# Editing a nanobody against a halobacterial DUF2267 protein

The target was a DUF2267 domain-containing protein from Halobacteria: MNYKEFIGHVQHRLEYGQFGHAVRTTRAVLTTLGERIQEGEATDLASPIPMEIDRYLTEVEHGQRFDYQEFLDRVAERDRGGVDGADANYRAQQVLAVVAADVPAGNLEKIRDQLPDDFEPLFDHLETPTK

The starting nanobody, numbered sequentially rather than by antibody convention, was: DVQLQESGGGLVQAGGSLRLSCAASGSLSSMTYMGWWRQAPGKEREFVARILKGGQILLADSVKGRFTISIDSAENTLALQMNRLKPEDTAVYYCFAKRGEVYWGQGTQVTVSS

This is the structural model for those sequences.
Amino acid sequence: MNYKEFIGHVQHRLEYGQFGHAVRTTRAVLTTLGERIQEGEATDLASPIPMEIDRYLTEVEHGQRFDYQEFLDRVAERDRGGVDGADANYRAQQVLAVVAADVPAGNLEKIRDQLPDDFEPLFDHLETPTK
Amino acid sequence: DVQLQESGGGLVQAGGSLRLSCAASGSLSSMTYMGWWRQAPGKEREFVARILKGGQILLADSVKGRFTISIDSAENTLALQMNRLKPEDTAVYYCFAKRGEVYWGQGTQVTVSS
């Protein structure tokens, strides 16, 4: 999947009117995920995704320990516009669904295995197929 | 802590079948999810399958249509039915379960001869 396709899928899933809003949301989610996971897992996850996007996962300080509420707080802060935790959760889920379509299942499962159980909502939309 | 013990590995000819079992010391119903990874000699560990507490299943593309994962609640065991085995399926198969942390079994060898 190339850059425009990736962001276009995020834009479509979130029903955004502007491409740039989807870029902002994608960056907010992937930067925060990159901070939470170890460098090796971030690099593996980023490998099959477009280069313009993979740096959001890889060019951060990895291995920070925070819970899912802090994850959502960081996403909301980076995505701007007064989003609440439920809205940040939905945005994170939709970005992750686009990532899941582009990466081997094992790469996401390694990340899921390492996260505390309170992160399970991040993966919930992957279990319900949506066309 | 949860202890996991795999069984059912062995030597089989290509095209054959094996059924792996994983017995747990704790209730499988308390796990967030469970599954199987495998590791061939000289290779990194590879995801095979997992099943969520609610029954949702994910299989690796390389085993779809050939492998089936299930839980036997009465026996408190996780199973992997492996059909139409190929030499490429040769590996040590590890059971895993997640409840906060991930718990691993010691592994069982599966060898598929051509």

All structures and outcomes here were computed, and none was confirmed by experiment.

## Around target Asp113 and Glu127

Round 1 changed binder lysine 98 to tyrosine and valine 102 to arginine, both in CDR3. Both original residues lay against target Asp113, and Lys98 also formed a salt bridge with Asp117 and a hydrogen bond to the Leu115 backbone. Introducing the pair brought a steep decline in predicted binding. No reliable pose emerged. Losing the salt bridge may have mattered, but the edits could not be separated.

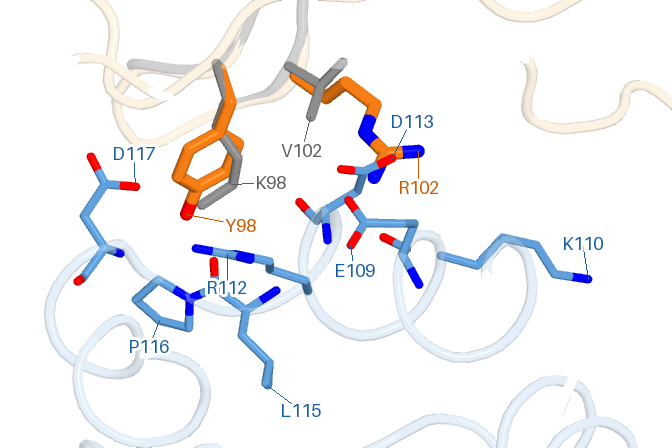
Lysine 98 to tyrosine and valine 102 to arginine, overlaid on the earlier pose near Asp113 and Asp117, with old side chains gray, new ones orange and target residues blue. In every panel, a dashed line is a polar contact in that particular model; the text goes by what most predictions agree on, which may be fewer bonds.

Round 2 changed CDR2 leucine 52 to aspartate. The leucine had rested against target Glu127. Following this edit, the complex showed badly impaired predicted binding. Its arrangement became uncertain, plausibly because neighboring carboxylates repel.

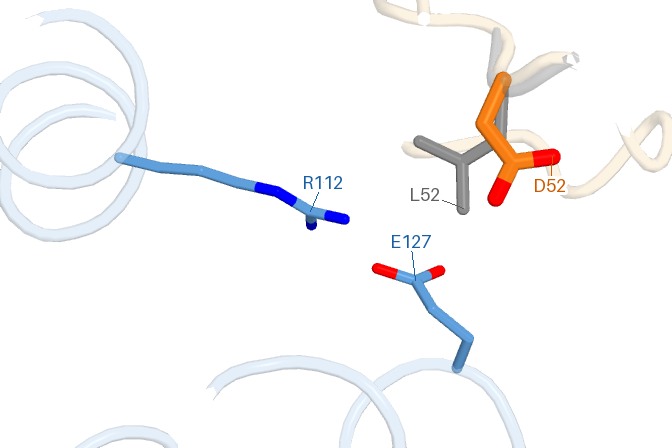
Leucine 52 to aspartate, overlaid near target Arg112 and Glu127.

Round 3 changed CDR1 tyrosine 33 to serine. The tyrosine had hydrogen-bonded to target Arg112 and Asp113 and leaned on Arg112 and Glu120. Relative to the current lead, this variant was predicted to bind better, and it was carried forward. Ser33 made no lasting contact, but binder Arg50 traded its salt bridge with target Glu127 for one with Asp113 and settled against Arg112. Binder Trp37 gained contact with target Glu109, while Leu58 lost it. Removing the ring apparently gave Arg50 room.

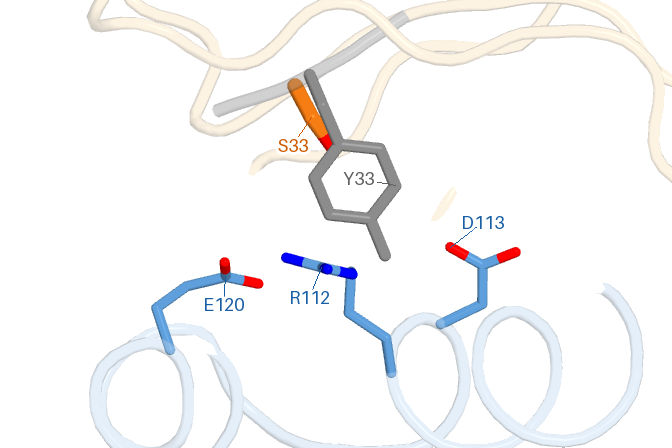
Tyrosine 33 to serine, beside target Arg112, Asp113 and Glu120.

Round 4 changed arginine 50 to asparagine and glycine 100 to isoleucine. Arg50 had bridged target Glu109 and Asp113, and the Gly100 backbone had hydrogen-bonded to Asp117. The binder bearing these edits was predicted to engage the target far less tightly than the current lead. It could not be placed reliably; lost charge or a crowded CDR3 could have been responsible.

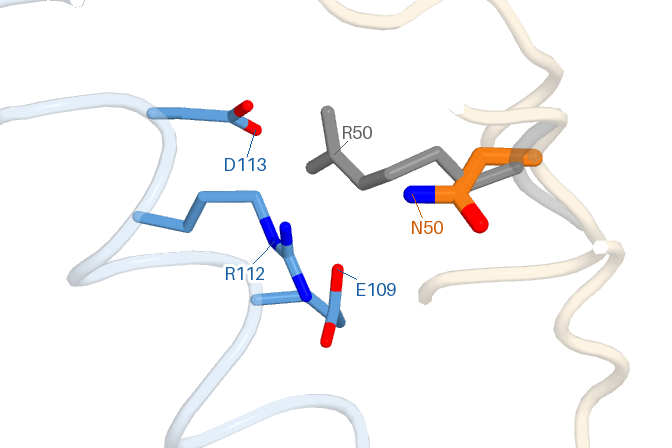
Arginine 50 to asparagine, overlaid near target Glu109, Arg112 and Asp113.

## The target's tail and the Asp117 edge

Round 5 changed glutamine 56 to glycine and isoleucine 57 to threonine. Gln56 had touched target Glu127, while Ile57 had no regular partner. The resulting complex was predicted to be much looser than with the current lead. The pose was uncertain, and the modest contact at stake did not explain so large a drop.

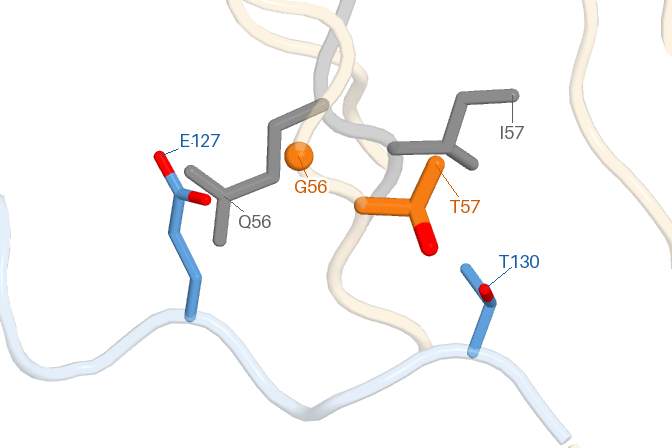
Glutamine 56 to glycine and isoleucine 57 to threonine, near target Glu127 and Thr130.

Round 6 changed threonine 32 to valine, again with isoleucine 57 to threonine. Thr32 had touched target Asp117 and Glu120, hydrogen-bonding to the former; Ile57 had no partner. Introducing these edits improved predicted binding, and both joined the lead. Val32 kept the packing without the hydrogen bond, Thr57 paired backbone to backbone with target Thr128, and binder Leu58 regained Glu109. Securing the target's tail may have helped, although neither edit was tested alone.

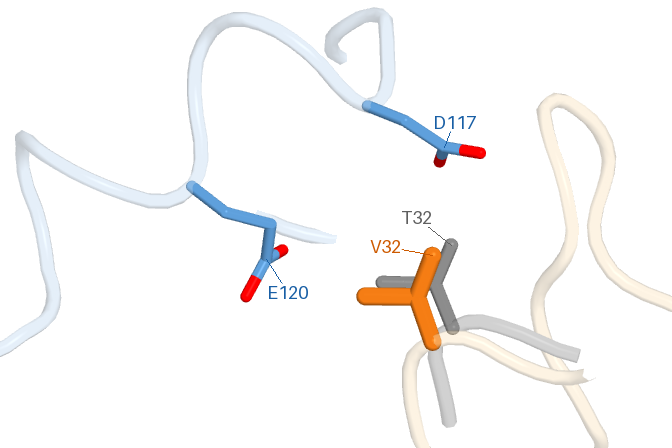
Threonine 32 to valine, beside target Asp117 and Glu120.

Round 7 changed glutamine 56 to arginine and leucine 58 to tyrosine. The originals had touched target Glu127 and Glu109, respectively. Following these edits, the complex showed impaired predicted binding. Arg56 added a salt bridge to target Asp124, and Tyr58 left Glu109 for Arg112, Leu126 and Glu127. The new contacts did not explain the decline, though the extra bulk may have fitted poorly.

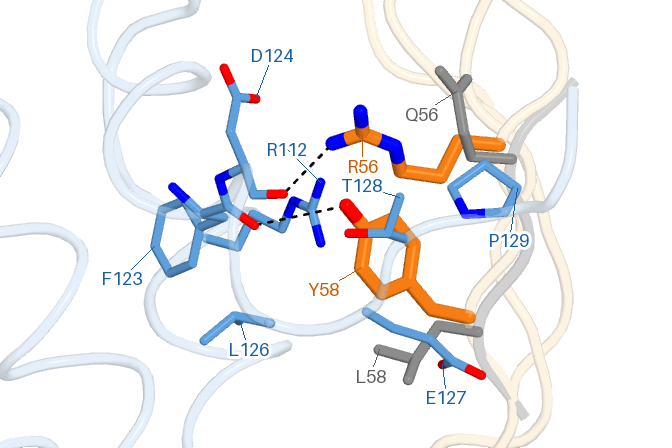
Glutamine 56 to arginine and leucine 58 to tyrosine, near target Arg112, Asp124, Leu126 and Glu127.

Round 8 changed arginine 50 to asparagine and lysine 98 to methionine. Arg50 had formed salt bridges with target Glu109 and Asp113, and Lys98 with Asp117. Relative to the current lead, this variant was expected to bind far worse. No dependable pose was found, consistent with stripping positive charge from opposite an acidic surface.

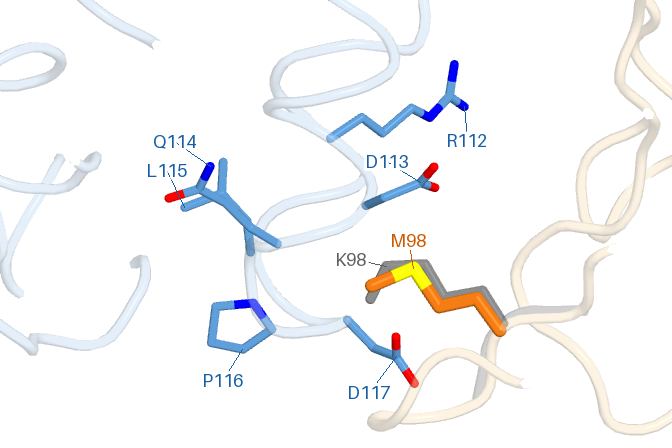
Lysine 98 to methionine, overlaid near target Asp113, Leu115 and Asp117.

Round 9 changed leucine 52 to valine and glutamine 56 to glycine. Both originals had lain against target Glu127. The binder bearing the edits was predicted to engage the target more tightly and became the current lead. Val52 kept its contact, while Gly56 only grazed the tail from Glu127 to Thr130. Smaller residues perhaps let the tail lie closer. Both edits of round 5 now sat in the lead, so their effect seemed to depend on the surrounding sequence.

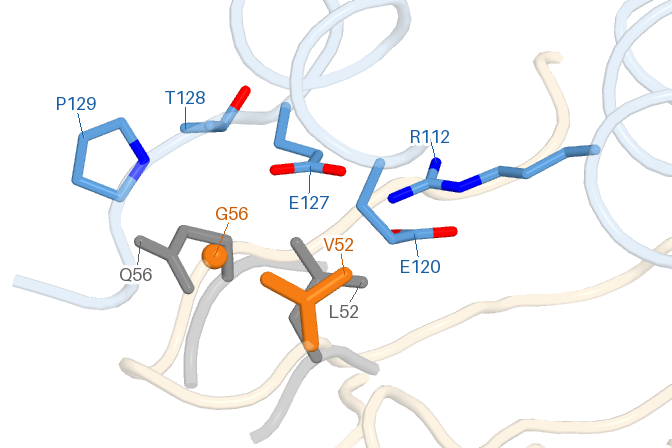
Leucine 52 to valine and glutamine 56 to glycine, near target Glu127, Thr128 and Pro129.

Round 10 changed valine 32 to isoleucine and threonine 57 to aspartate. Val32 had rested on target Asp117 and Glu120, and Thr57 had hydrogen-bonded to the Thr128 backbone. This complex was modelled as much looser than with the current lead. Its pose was unresolved. Isoleucine may have crowded its site, or aspartate, which suits extended strands poorly, may have disturbed the backbone pairing.

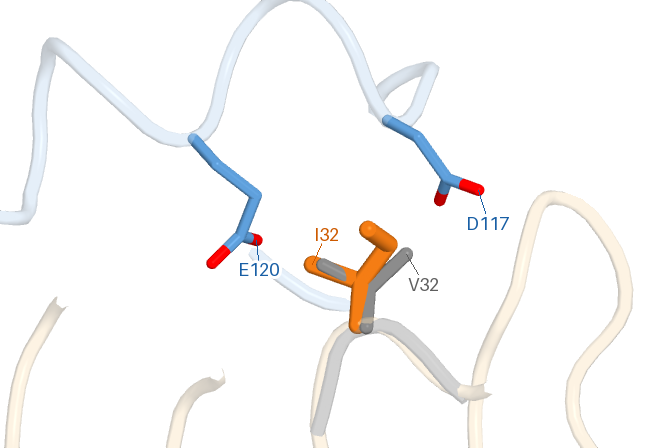
Valine 32 to isoleucine, overlaid near target Asp117 and Glu120.

## The acidic helix and its neighboring loops

Round 11 changed threonine 57 to glutamate and phenylalanine 96 to tyrosine. Thr57 had paired with target Thr128, and Phe96 had just brushed Asp113. Introducing the two lowered predicted binding. Glu57 retained the backbone pairing but not threonine's additional hydrogen bond, and Tyr96 grazed target Glu109 and Asp113. Binder Val52 lost Glu127, while Arg50 left Asp113 and reached the target backbone at Phe123 and Leu126. That rearrangement may have been the cost.

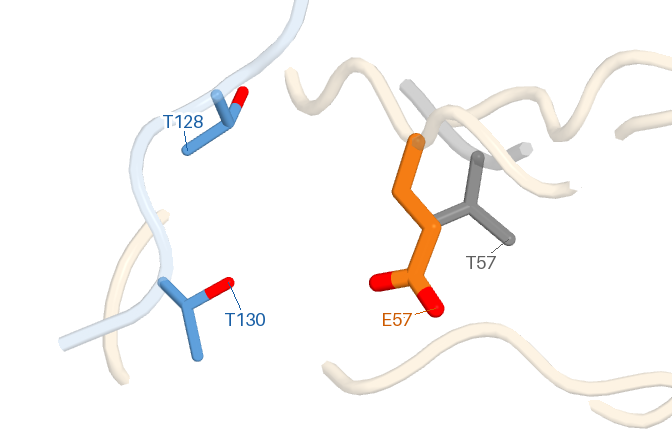
Threonine 57 to glutamate, beside target Thr128 and Thr130.

Round 12 changed only arginine 50 to asparagine. Besides bridging target Glu109 and Asp113, the arginine had hydrogen-bonded to the Glu109 backbone and lain against Arg112. Following this edit, the complex showed severely impaired predicted binding. No credible pose remained. Short, neutral asparagine presumably could not span the acids, which seemed to outweigh any relief of repulsion from target Arg112.

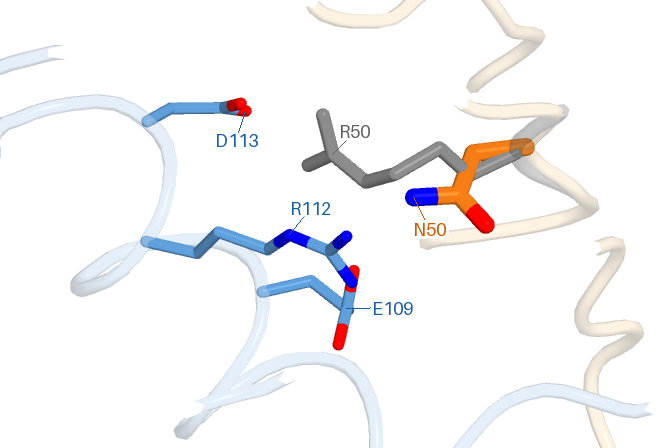
Arginine 50 to asparagine, overlaid near target Glu109, Arg112 and Asp113.

Round 13 changed valine 52 to tyrosine and glycine 56 to alanine. Val52 had contacted target Glu127, and Gly56 had skimmed the tail. Relative to the current lead, the variant was predicted to bind far worse. Its placement was uncertain; either enlargement might have obstructed the tail.

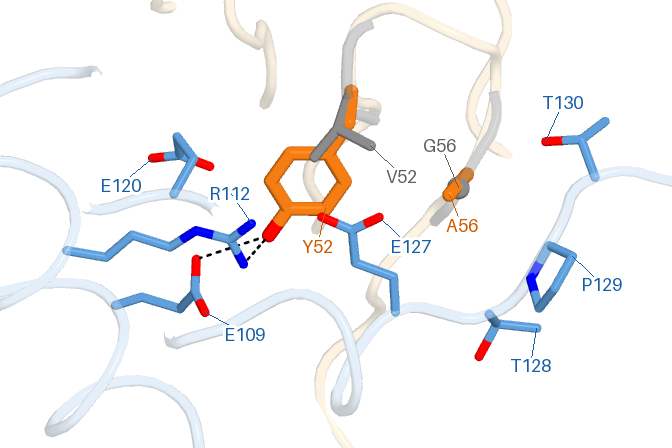
Valine 52 to tyrosine and glycine 56 to alanine, near target Glu127 through Thr130.

Round 14 changed phenylalanine 96 to arginine. The ring had made only glancing contact with target Asp113. The binder bearing this edit was predicted to engage the target much less tightly than the current lead. Arg96 formed a salt bridge with Asp113, while binder Arg50 lost that partner and its packing on Arg112, turning toward Glu127. As in round 11, a polar group at position 96 may have displaced a more useful interaction.

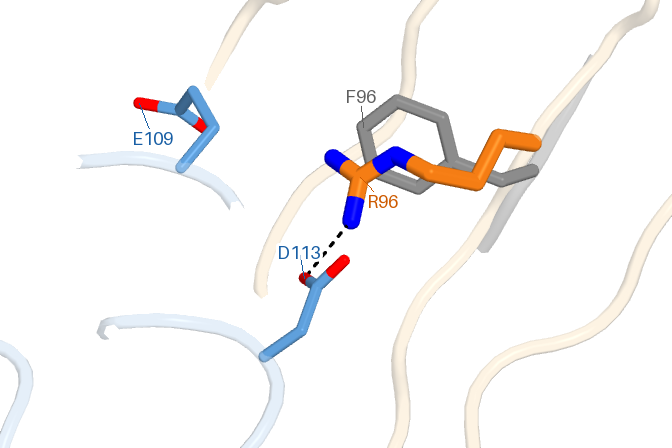
Phenylalanine 96 to arginine, beside target Glu109 and Asp113.

Round 15 changed glycine 56 to serine and lysine 98 to asparagine. Gly56 had brushed the target's tail, and Lys98 had contacted Asp113, Leu115 and Asp117. This complex was expected to be far looser than with the current lead. No trustworthy pose appeared. Asparagine lacks lysine's reach and charge, though serine may also have contributed.

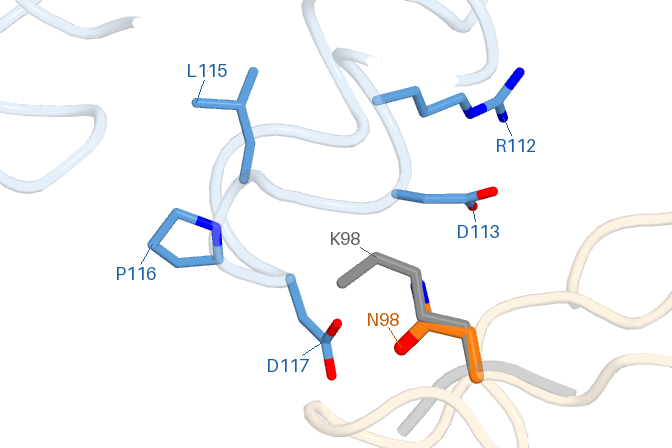
Lysine 98 to asparagine, overlaid near target Asp113, Leu115 and Asp117.

Round 16 changed threonine 57 to arginine. The threonine had hydrogen-bonded to the backbone of target Thr128. Introducing arginine produced essentially no shift in predicted binding, and the lead kept threonine. The backbone pairing survived, suggesting that it mattered more than the side chain.

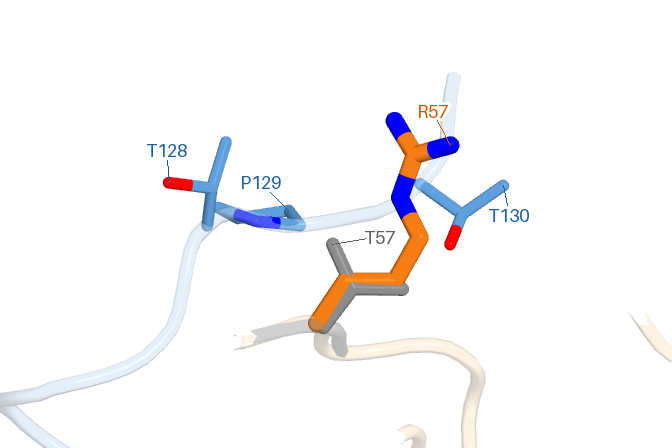
Threonine 57 to arginine, beside target Thr128, Pro129 and Thr130.

Round 17 changed arginine 50 to glutamate and lysine 98 to arginine. Between them, the originals had bridged target Glu109, Asp113 and Asp117. Following these edits, the complex showed greatly impaired predicted binding. The pose was undetermined. Glu50 would have faced like charges, so the result said little about whether arginine could serve at 98.

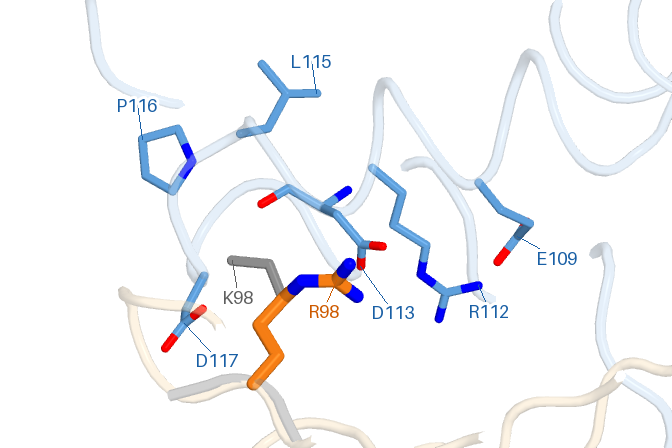
Lysine 98 to arginine, overlaid near target Asp113, Leu115 and Asp117.

Round 18 changed arginine 50 to threonine and leucine 58 to isoleucine. Both originals had contacted target Glu109, and Arg50 also Arg112 and Asp113. Relative to the current lead, this variant was computed to bind much worse. It could not be positioned reliably, and losing Arg50 was a plausible cause, given round 12.

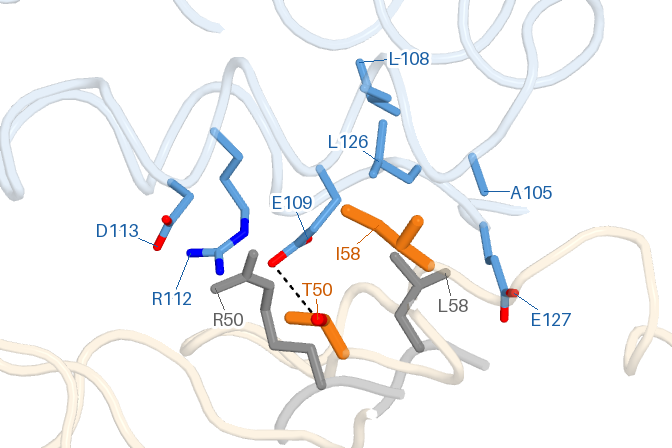
Arginine 50 to threonine and leucine 58 to isoleucine, near target Glu109, Arg112 and Asp113.

## The whole interface

The best design came from round 9, with a confidently modelled interface and far better predicted binding than the start. It carried Val32, Ser33, Val52, Gly56 and Thr57: DVQLQESGGGLVQAGGSLRLSCAASGSLSSMVSMGWWRQAPGKEREFVARIVKGGGTLLADSVKGRFTISIDSAENTLALQMNRLKPEDTAVYYCFAKRGEVYWGQGTQVTVSS

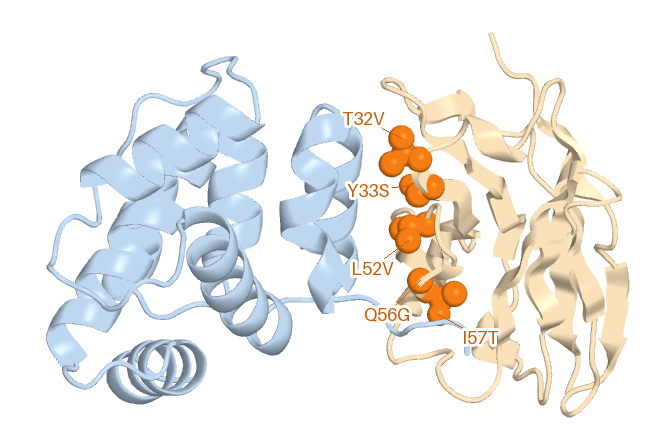
The final complex, with the target pale blue, the binder pale orange and the changed side chains as orange spheres.

The predictions favored long, positive side chains facing the target's acids: binder Arg50 at Glu109 and Asp113, and Lys98 at Asp117. The case for Lys98 was less direct, since it was never edited alone. Around them, framework Trp37 and Phe47 covered the target helix from Ala105 to Lys110, Leu58 met Glu109, Val102 met Asp113, and the Gly100 backbone bonded to Asp117.

Elsewhere they favored compact residues: serine at binder position 33, valine at 32 against target Asp117 and Glu120, and valine at 52 with glycine at 56 beside Glu127. Binder Gly55 and Thr57 held target Thr130 and Thr128 through backbone hydrogen bonds, with arginine also tolerated at 57.

The predictions argued against removing the charge at binder position 50, or placing an acid at 52 or arginine at 96. Less certainly, because those edits came in pairs, they disfavored bulk at 52, 56 and 58, acids at 57 and tyrosine at 96.